Designing an antibody Fv against a cadmium resistance regulatory protein

The target is a cadmium resistance regulatory protein from Bacillota, or possibly one domain of it.

Target sequence: MDVLDKADITCDQTLVETDKVIKVSDFLDKPNIKKYFYALSKISDEKKLKIVFSLIAQESLCVCDIAYILDCSIATASHHLRKLYDENILGREKRGKMAYYFIKDDDLKELFAQLNK

The site spans a helical face that includes target I74, S78, R82 and Y85, and neighbouring strands and loops that carry target R92, E93, K94 and F102. The binder is an antibody Fv with a heavy chain (HC) and a light chain (LC), each numbered sequentially.

Starting design: VH: DVQLQESGPSLVKPSQTLSLTCSVTGDSVALDDWSWIRKFPGNRLEYMGYVLIDGSTGYNPSLKSRISITRDTSKNQYYLDLNSVTTEDTATYYCANDFLDYWGQGTLVTVSA VL: DIVLTQSPATLSVTPGNSVSLSCRASQSIKISLHWYQQKSHESPRLLIKYKNRLESGIPSRFSGSGSGTDFTLSINSVETEDFGMYFCQQDYNGKPTFGGGTKLEIK

Folding the sequences together gives this model.
């Protein structure tokens, strides 16, 4: 694939280091990198990131725990949790009257596993 | 213990609005997500839609122009309105929490002339 | 929509024997498959969530397996109270759909 076709609008071709561009393009096309990039793009908002990091630290949390962690109302916490559930990031279950959430996206779990180090 | 109870008419005429109430005890309608499901003759189940803790709603696209789900947190109830019914809307209607682990007993609604 | 296909439609069994009920999804739903029991004139009862997590109060003779597109509910040593309808349900992408059901009846 001609890498220069992608840059022909805005960049002087004499400034492009084609071997670096090819290496980066090949890296971005790796299946694991594409999975992580897609997974991270789903949680790019600060509230979603804080929820996901909280659930890396604790396997499951109730909606009240999340509201305290985010310093927000239960309604606001539920809104963010619902979005993550709709996007297949989180699973959820009832334990008594309380709603609990957990990460079901294995790509995110794998990506963040090294945070314990 | 959480209990859900459907109430409303058992017979509705075509083109009318089907209105059902779900009364909840043992949980607060304001603090959970709630849904309506129906079961057609022949055992086909259809998820109809939800109302969330923040008051927002979502509806099955096949019903979006006809369905409304609302709640009254002071009465601890939530409601289904289905407009412009036809005989194909004959079903047993269930209220449930949106986790689908607590269901009402169901109420049969027949749509006929 | 994600279509769930259950088979067989009817399964006749003598109490004490074991059975397996199949649910197949039209696309991968990963682990987002749940199982319900519904007896005559009763509401659905959640048995298993997320393919193999047994709900509290459900007998251990019930188990679930599978992933992706093919899922199985197993009942080891069927008891008389187990007869009725069984539905699978998915919530992948936040829009629940249900299978057509399997009727478990006494042989």
């Amino acid at each position: 694939m001609d890498v220069l076709d992608k840059a022909d609008i805005t960049c002087d071709q004499t400034l492009v280091e084609t071997d670096k561009v090819i290496k980066v393009s090949d890296f971005l096309d790796k299946p694991n990198i594409k999975k992580y990039f897609y997974a991270l793009s789903k949680i790019s908002d600060e509230k979603k990131l804080k929820i996901v990091f909280s659930l890396i630290a604790q396997e499951s949390l109730c909606v009240c725990d999340i509201a305290y962690i985010l310093d927000c109302s239960i309604a606001t916490a539920s809104h963010h949790l619902r979005k993550l559930y709709d996007e297949n990031i989180l699973g959820r279950e009832k334990r008594g009257k309380m709603a609990y959430y957990f990460i079901k996206d294995d790509d995110l779990k794998e990506l963040f596993a090294q945070l314990n180090k | 213990d959480v209990q859900l109870q459907e109430s409303g008419p058992s017979l509705v005429k075509p083109s009318q609005t089907l209105s059902l109430t779900c009364s909840v005890t043992g949980d607060s309608v304001a603090l959970d997500d709630w849904s309506w499901i129906r079961k057609f003759p022949g055992n086909r189940l259809e998820y109809m839609g939800y109302v969330l803790i923040d008051g927002s709603t979502g509806y099955n696209p096949s019903l979006k122009s006809r369905i409304s789900i609302t709640r009254d947190t002071s009465k601890n109830q939530y409601y289904l309105d289905l407009n412009s019914v036809t005989t194909e809307d004959t079903a047993t209607y269930y209220c449930a929490n949106d986790f689908l682990d607590y269901w009402g007993q169901g109420t049969l609604v027949t749509v006929s002339a | 929509d994600i279509v769930l296909t259950q088979s067989p439609a009817t399964l006749s069994v003598t109490p004490g024997n074991s059975v397996s009920l199949s649910c197949r999804a039209s696309q991968s739903i990963k682990i987002s498959l749940h199982w319900y029991q519904q007896k005559s004139h009763e509401s659905p009862r959640l048995l298993i969530k997320y393919k193999n997590r047994l709900e509290s109060g459900i007998p251990s003779r019930f188990s679930g397996s599978g992933s992706g597109t093919d899922f199985t509910l197993s009942i080891n040593s069927v008891e008389t109270e187990d007869f009725g309808m069984y539905f699978c349900q998915q919530d992948y992408n936040g829009k629940p759909t249900f299978g057509g059901g399997t009727k478990l009846e006494i042989k």

All structures described here are predictions, and every effect on binding is computed from them rather than measured.

The first variant combines HC L52I, HC F99Y and LC Y92W. In the starting design, HC L52 rests against target R82, HC F99 against target R92, E93, K94 and A99, and LC Y92 against target N88. Predicted binding is improved, and all three changes are carried forward. The new side chains keep those partners, while HC Y99 adds a hydrogen bond to target Y101 and the LC G94 backbone gains one to target R82. These bonds may explain the gain, but no single change can be credited.

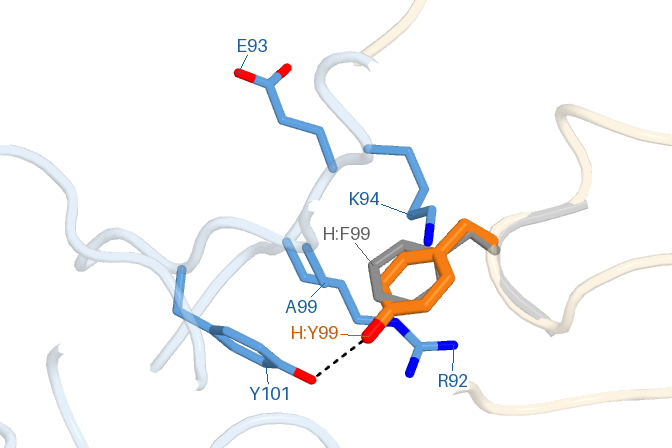
HC F99Y beside target R92, E93, K94, A99 and Y101, with the old side chain gray, the new one orange and target residues blue. Only one of the repeated predictions is pictured each time, with dashes for its possible hydrogen bonds; the description keeps to bonds found in a majority of the models.

LC D91Y and LC G94Y place tyrosines in CDR-L3, where the aspartate packs against and hydrogen bonds to target Y85 and the glycine backbone bonds to target R82. The variant greatly underperforms the best design so far in silico and is discarded. Its complex cannot be modelled reliably, so crowding by the added rings is only a possible cause.

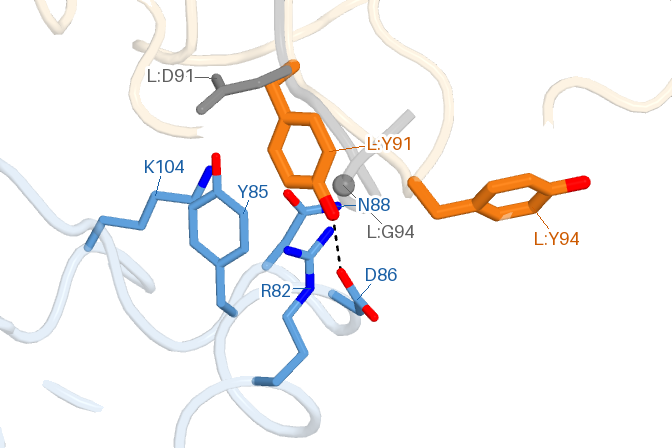
LC D91Y and LC G94Y near target R82, Y85 and N88.

LC N93Y alone replaces an asparagine that hydrogen bonds to target N88 through both backbone and side chain. Predicted binding is sharply reduced, and the asparagine stays. The tyrosine only grazes target N88. Although LC W92 gains contact with target K104, LC D91 loses its packing against target Y85 and LC G94 its bond to target R82. The small amide probably positions the whole loop.

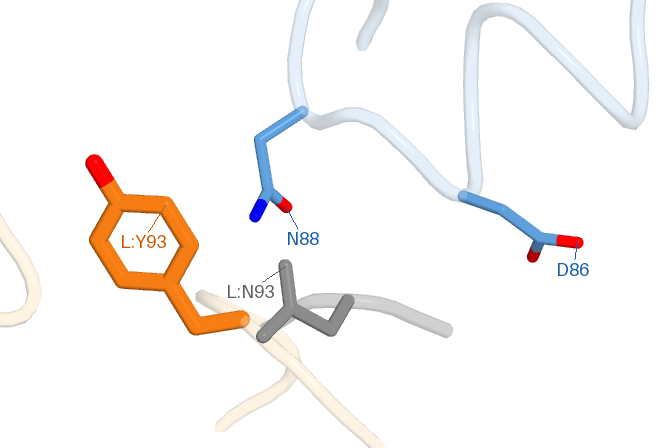
LC N93Y with target D86 and N88.

The next variant carries HC G26R, HC Y99T and LC D91A. The glycine backbone bonds to target K97, the tyrosine covers target R92 to K94 and A99 while bonding to target Y101, and the aspartate engages target Y85. The combination is far inferior by the score and is dropped. No dependable binding arrangement emerges, so contacts cannot identify the responsible change.

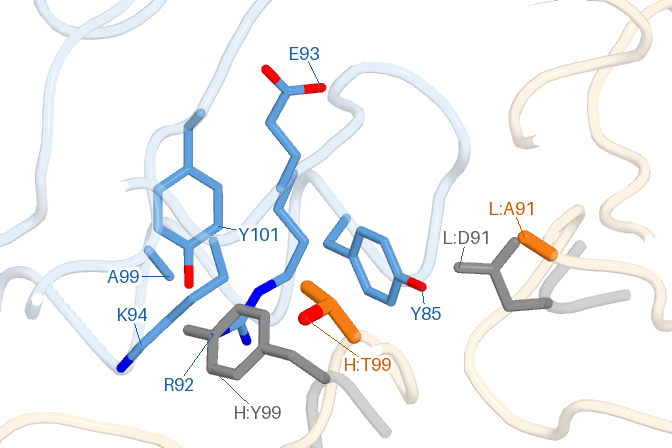
HC Y99T and LC D91A with target Y85, R92, K94 and Y101.

HC Y99V changes only that tyrosine lying across the target strands. Predicted binding is essentially unchanged, and the tyrosine is retained. Valine still contacts target R92 and E93, and new packing appears nearby, including HC Y102 against target K94, while hydrogen bonds to target H79, K97 and Y101 disappear. These shifts may offset one another, and an aromatic ring appears dispensable here.

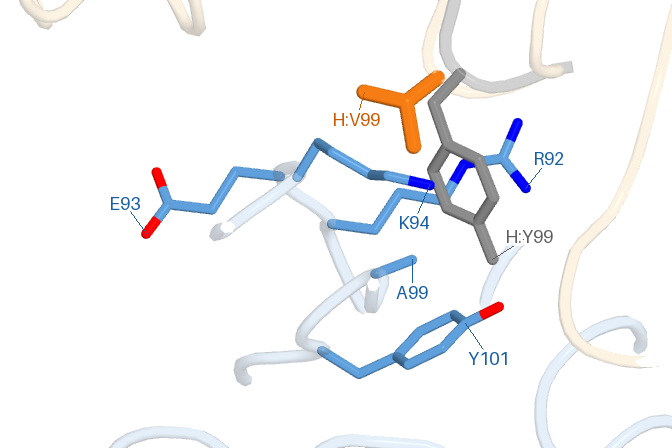
HC Y99V beside target R92, E93, K94, A99 and Y101.

HC Y99I alters the same position, together with HC D98E and LC S32W. HC D98 forms salt bridges with target R82 and R92, and LC S32 hydrogen bonds to target K104. This variant underperforms by a wide margin in silico and is set aside. Its placement on the target is uncertain. Since valine is tolerated at HC 99, the longer acid or the bulky tryptophan seems a likelier cause than isoleucine.

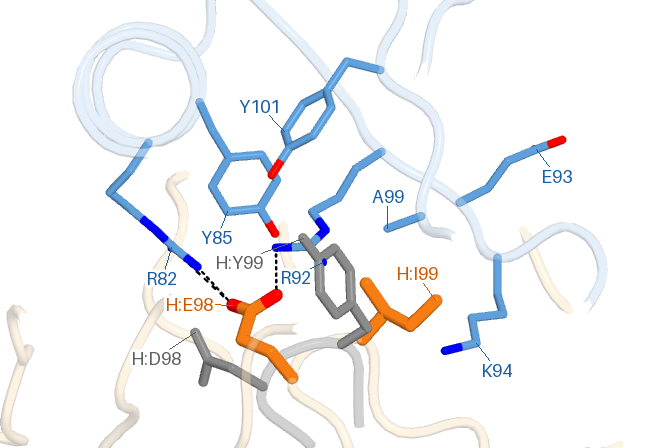
HC Y99I and HC D98E near target R82, R92 and K94.

HC D54M, LC Y50W and LC D91W each enlarge a side chain. HC D54 contacts target A75 and H79, LC Y50 lies against target F102 and bonds to the target R92 backbone, and LC D91 meets target Y85. Predicted binding is greatly reduced, and none is kept. The model yields no trustworthy complex, though exchanging fitted polar groups for bulk could plausibly disrupt the interface.

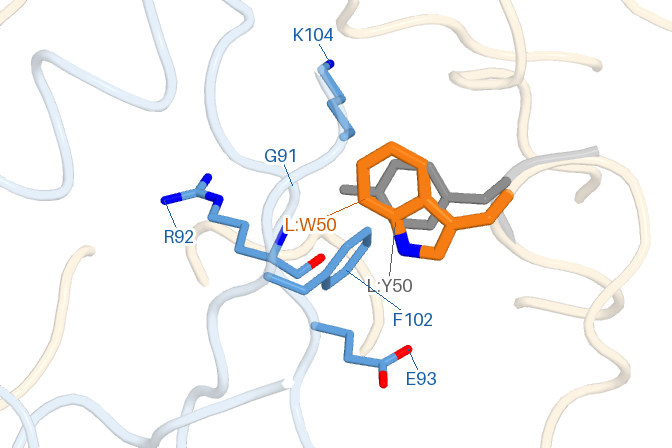
LC Y50W, overlaid on the earlier design's pose, with target G91, R92 and F102.

HC Y102N and LC E55Q alter peripheral residues: the tyrosine only brushes target G96, and the glutamate has no persistent partner. The pair outperforms the best design so far in silico, and both changes are adopted. HC N102 makes no stable contact in this model, and LC Q55 scarcely reaches target E93. LC K49 gains a hydrogen bond to the target R92 backbone, while it and HC Y99 stop packing against target E93. Removing a negative charge near that glutamate may help, but the contacts do not clearly explain the gain.

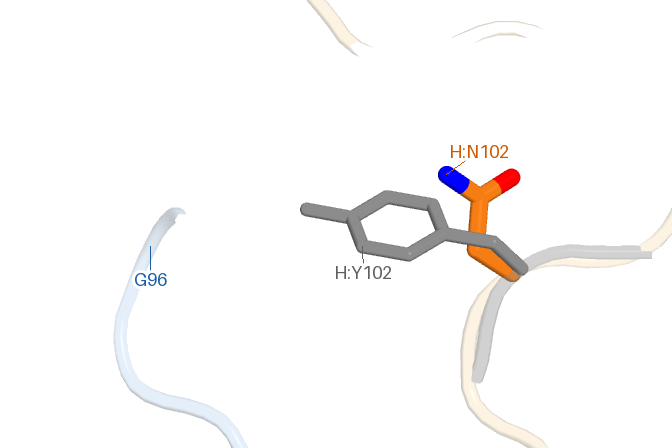
HC Y102N beside target G96.

HC I52F and HC Y99F replace the isoleucine against target R82 and the tyrosine bonded to target Y101. The result is inferior by the score and is not retained. HC F52 extends to target S78 and H79, but its neighbours lose packing against target I74 and A75, and LC G94 loses its bond to target R82. HC F99 still covers the strands but lacks the hydroxyl. Because valine also lacks it and is tolerated, displacement by the ring at HC 52 is the more likely cause.

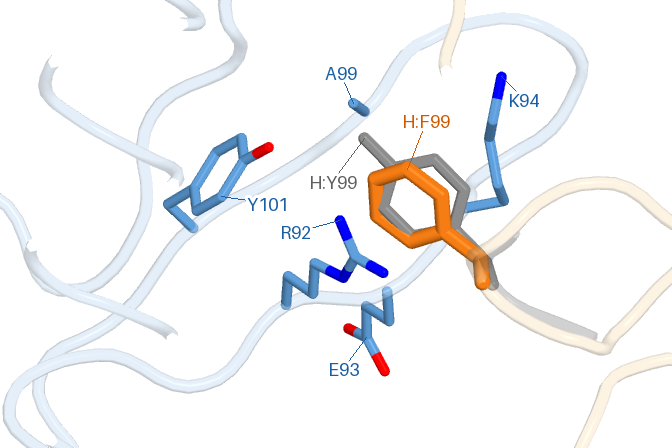
HC Y99F with target R92, E93, K94, A99 and Y101.

HC D27E lengthens an aspartate in marginal contact with target K94, while HC D98N neutralizes the one bridging target R82 and R92. Predicted binding is reduced, so both aspartates remain. HC E27 is just as marginal, whereas HC N98 keeps the backbone hydrogen bond to target R92 but forfeits the salt bridges. Asparagine nearly matches aspartate in shape, which points to the lost charge.

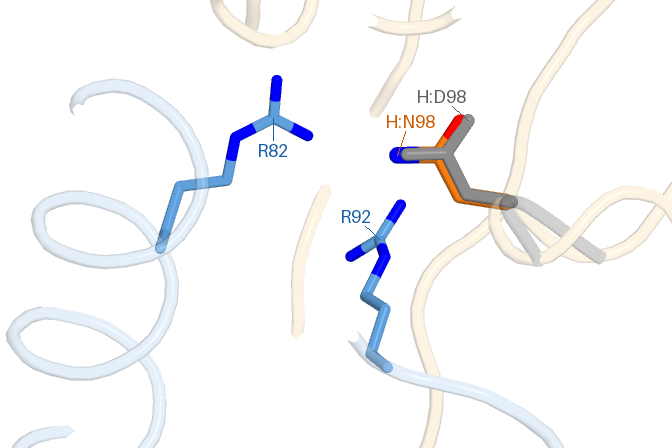
HC D98N with target R82 and R92.

HC L31N puts an amide in place of a leucine that skims target I74. The variant performs about equally in silico, and the leucine stays. The asparagine finds no lasting partner, suggesting that this position contributes little in this design.

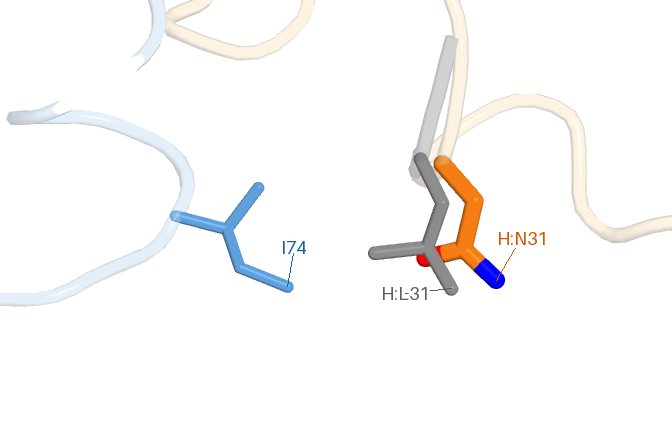
HC L31N near target I74.

HC D54L and LC G94R change the aspartate resting on target A75 and the glycine bonded to target R82. By the score the variant is far inferior, and it is discarded. The leucine contacts target A75 and H79, but HC I53 leaves target I74. The arginine hardly reaches target D86, and LC N93 loses its hydrogen bonds to target N88, although the LC W92 backbone gains one. A side chain at LC 94 may distort the loop, but the HC change could also contribute.

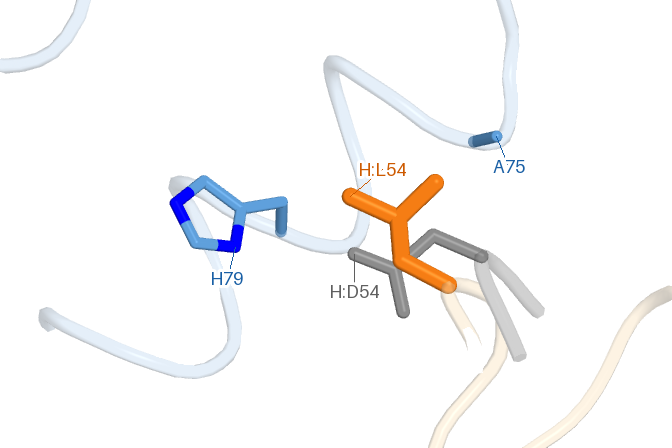
HC D54L beside target A75 and H79.

HC D32L replaces an aspartate that forms a salt bridge with target K94. Predicted binding is improved, and the change is carried forward. Leucine packs against target K94, M98 and A99, while HC D27 takes over the salt bridge. HC L31 now reaches target M98 and HC I53 reaches target V63, although HC Y99 loses its bond to target Y101. The likely benefit is that nonpolar surface becomes buried while the lysine keeps an acidic partner.

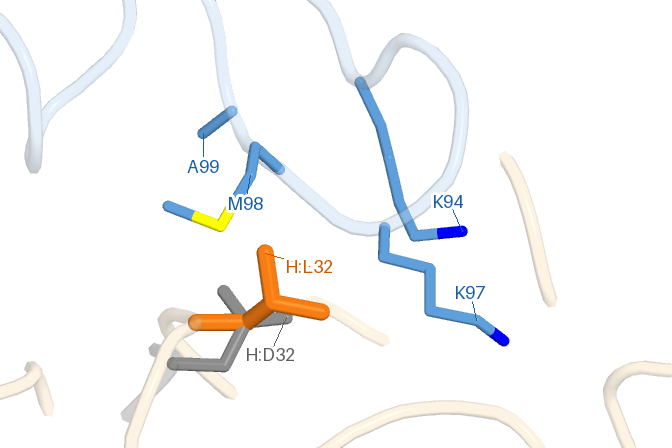
HC D32L with target K94, K97, M98 and A99.

HC I53F and LC D91F introduce phenylalanines where the isoleucine sits against target V63, I74 and S78 and the aspartate bonds to target Y85. The variant strongly underperforms in silico and is dropped, with no reliable complex to interpret. Every variant replacing LC D91 fares similarly, suggesting that its small polar side chain matters, although it is never changed alone.

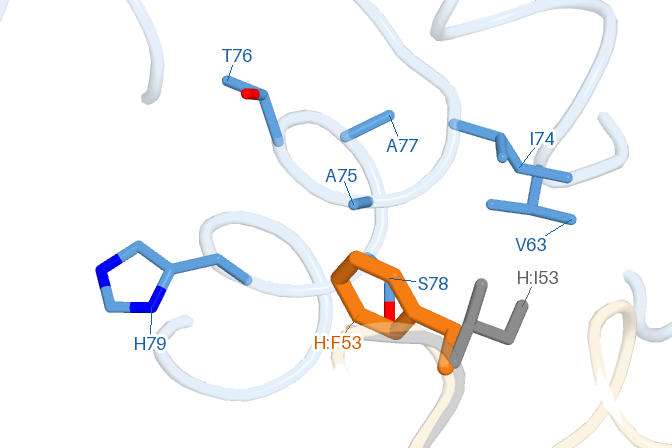
HC I53F near target V63, I74 and S78.

HC I53L reshapes the same isoleucine, and LC Y50Q replaces the tyrosine that covers target G91 and F102 and bonds to the target R92 backbone. Predicted binding is much reduced, and neither change is kept. Leucine retains target V63 and S78 but loses I74, and glutamine makes only glancing contact with target F102. New polar contacts form along the target helix, while packing against target K94, M98 and A99 diminishes. Loss of the tyrosine plausibly loosens the hold on the strands, though its effect is not isolated.

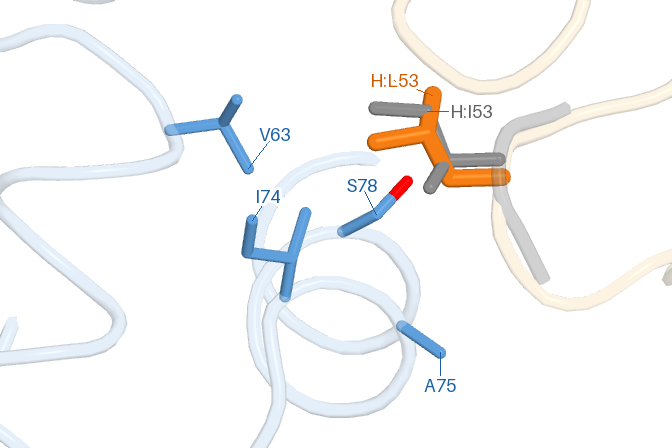
HC I53L with target V63, I74, A75 and S78.

HC D54K reverses the charge beside target A75, and LC Y50V shortens the side chain on target G91 and F102. This pair is far inferior by the score and is not adopted. The bound arrangement is unresolved, but valine cannot supply the tyrosine's hydrogen bond, and lysine may be unfavorable at a site already rich in positive charge.

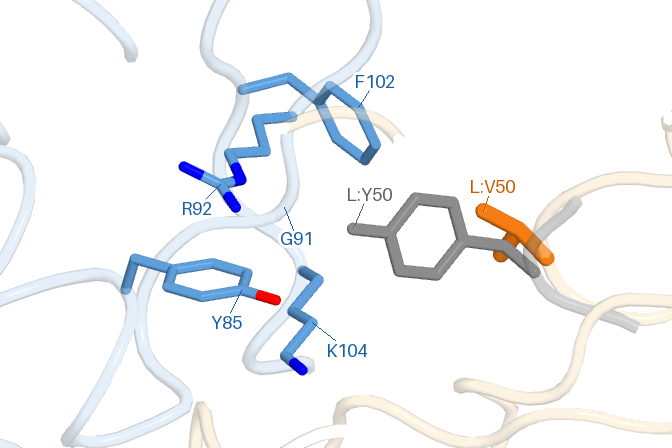
LC Y50V, overlaid on the earlier design's pose, with target G91, R92 and F102.

The best design overall carries HC D32L, L52I, F99Y and Y102N with LC E55Q and Y92W. It far outperforms the starting design in silico, and its interface is predicted with confidence. In this complex HC N102 also hydrogen bonds to target K94.

Final design: VH: DVQLQESGPSLVKPSQTLSLTCSVTGDSVALLDWSWIRKFPGNRLEYMGYVIIDGSTGYNPSLKSRISITRDTSKNQYYLDLNSVTTEDTATYYCANDYLDNWGQGTLVTVSA VL: DIVLTQSPATLSVTPGNSVSLSCRASQSIKISLHWYQQKSHESPRLLIKYKNRLQSGIPSRFSGSGSGTDFTLSINSVETEDFGMYFCQQDWNGKPTFGGGTKLEIK

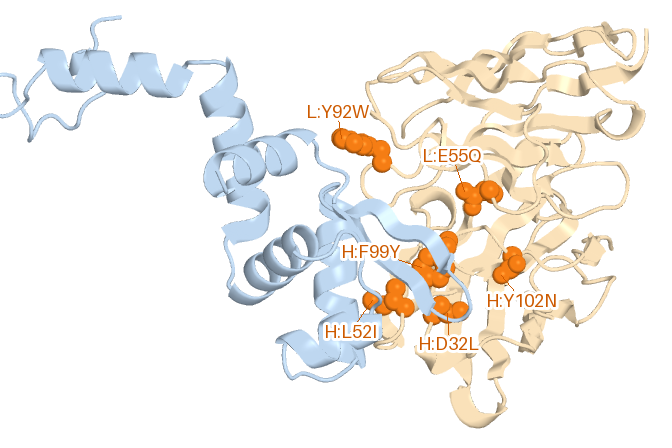
The final complex, with the target pale blue, the binder pale orange and side chains that differ from the start as orange spheres.

The predictions favor a binder that meets this basic site with acids: HC D98 between target R82 and R92, HC D33 at target R92, and HC D27 at target K94. Around these they favor aliphatic packing, with leucine at HC 32 against target K94, M98 and A99, and isoleucines at HC 52 and 53 along the helical face. HC 99 covers the target strands and accepts tyrosine or valine. On the LC, the preferred residues are Y50 against target G91, R92 and F102, D91 at target Y85, N93 at target N88, and glycine at 94.

The predictions disfavor tyrosine at LC 93, and also variants that neutralize or lengthen HC D98, put rings at HC 52 or 53, or replace HC D54, LC Y50, LC D91 or LC G94. The evidence is most direct for keeping LC N93 and placing leucine at HC 32, since the other cautions rest on combined changes.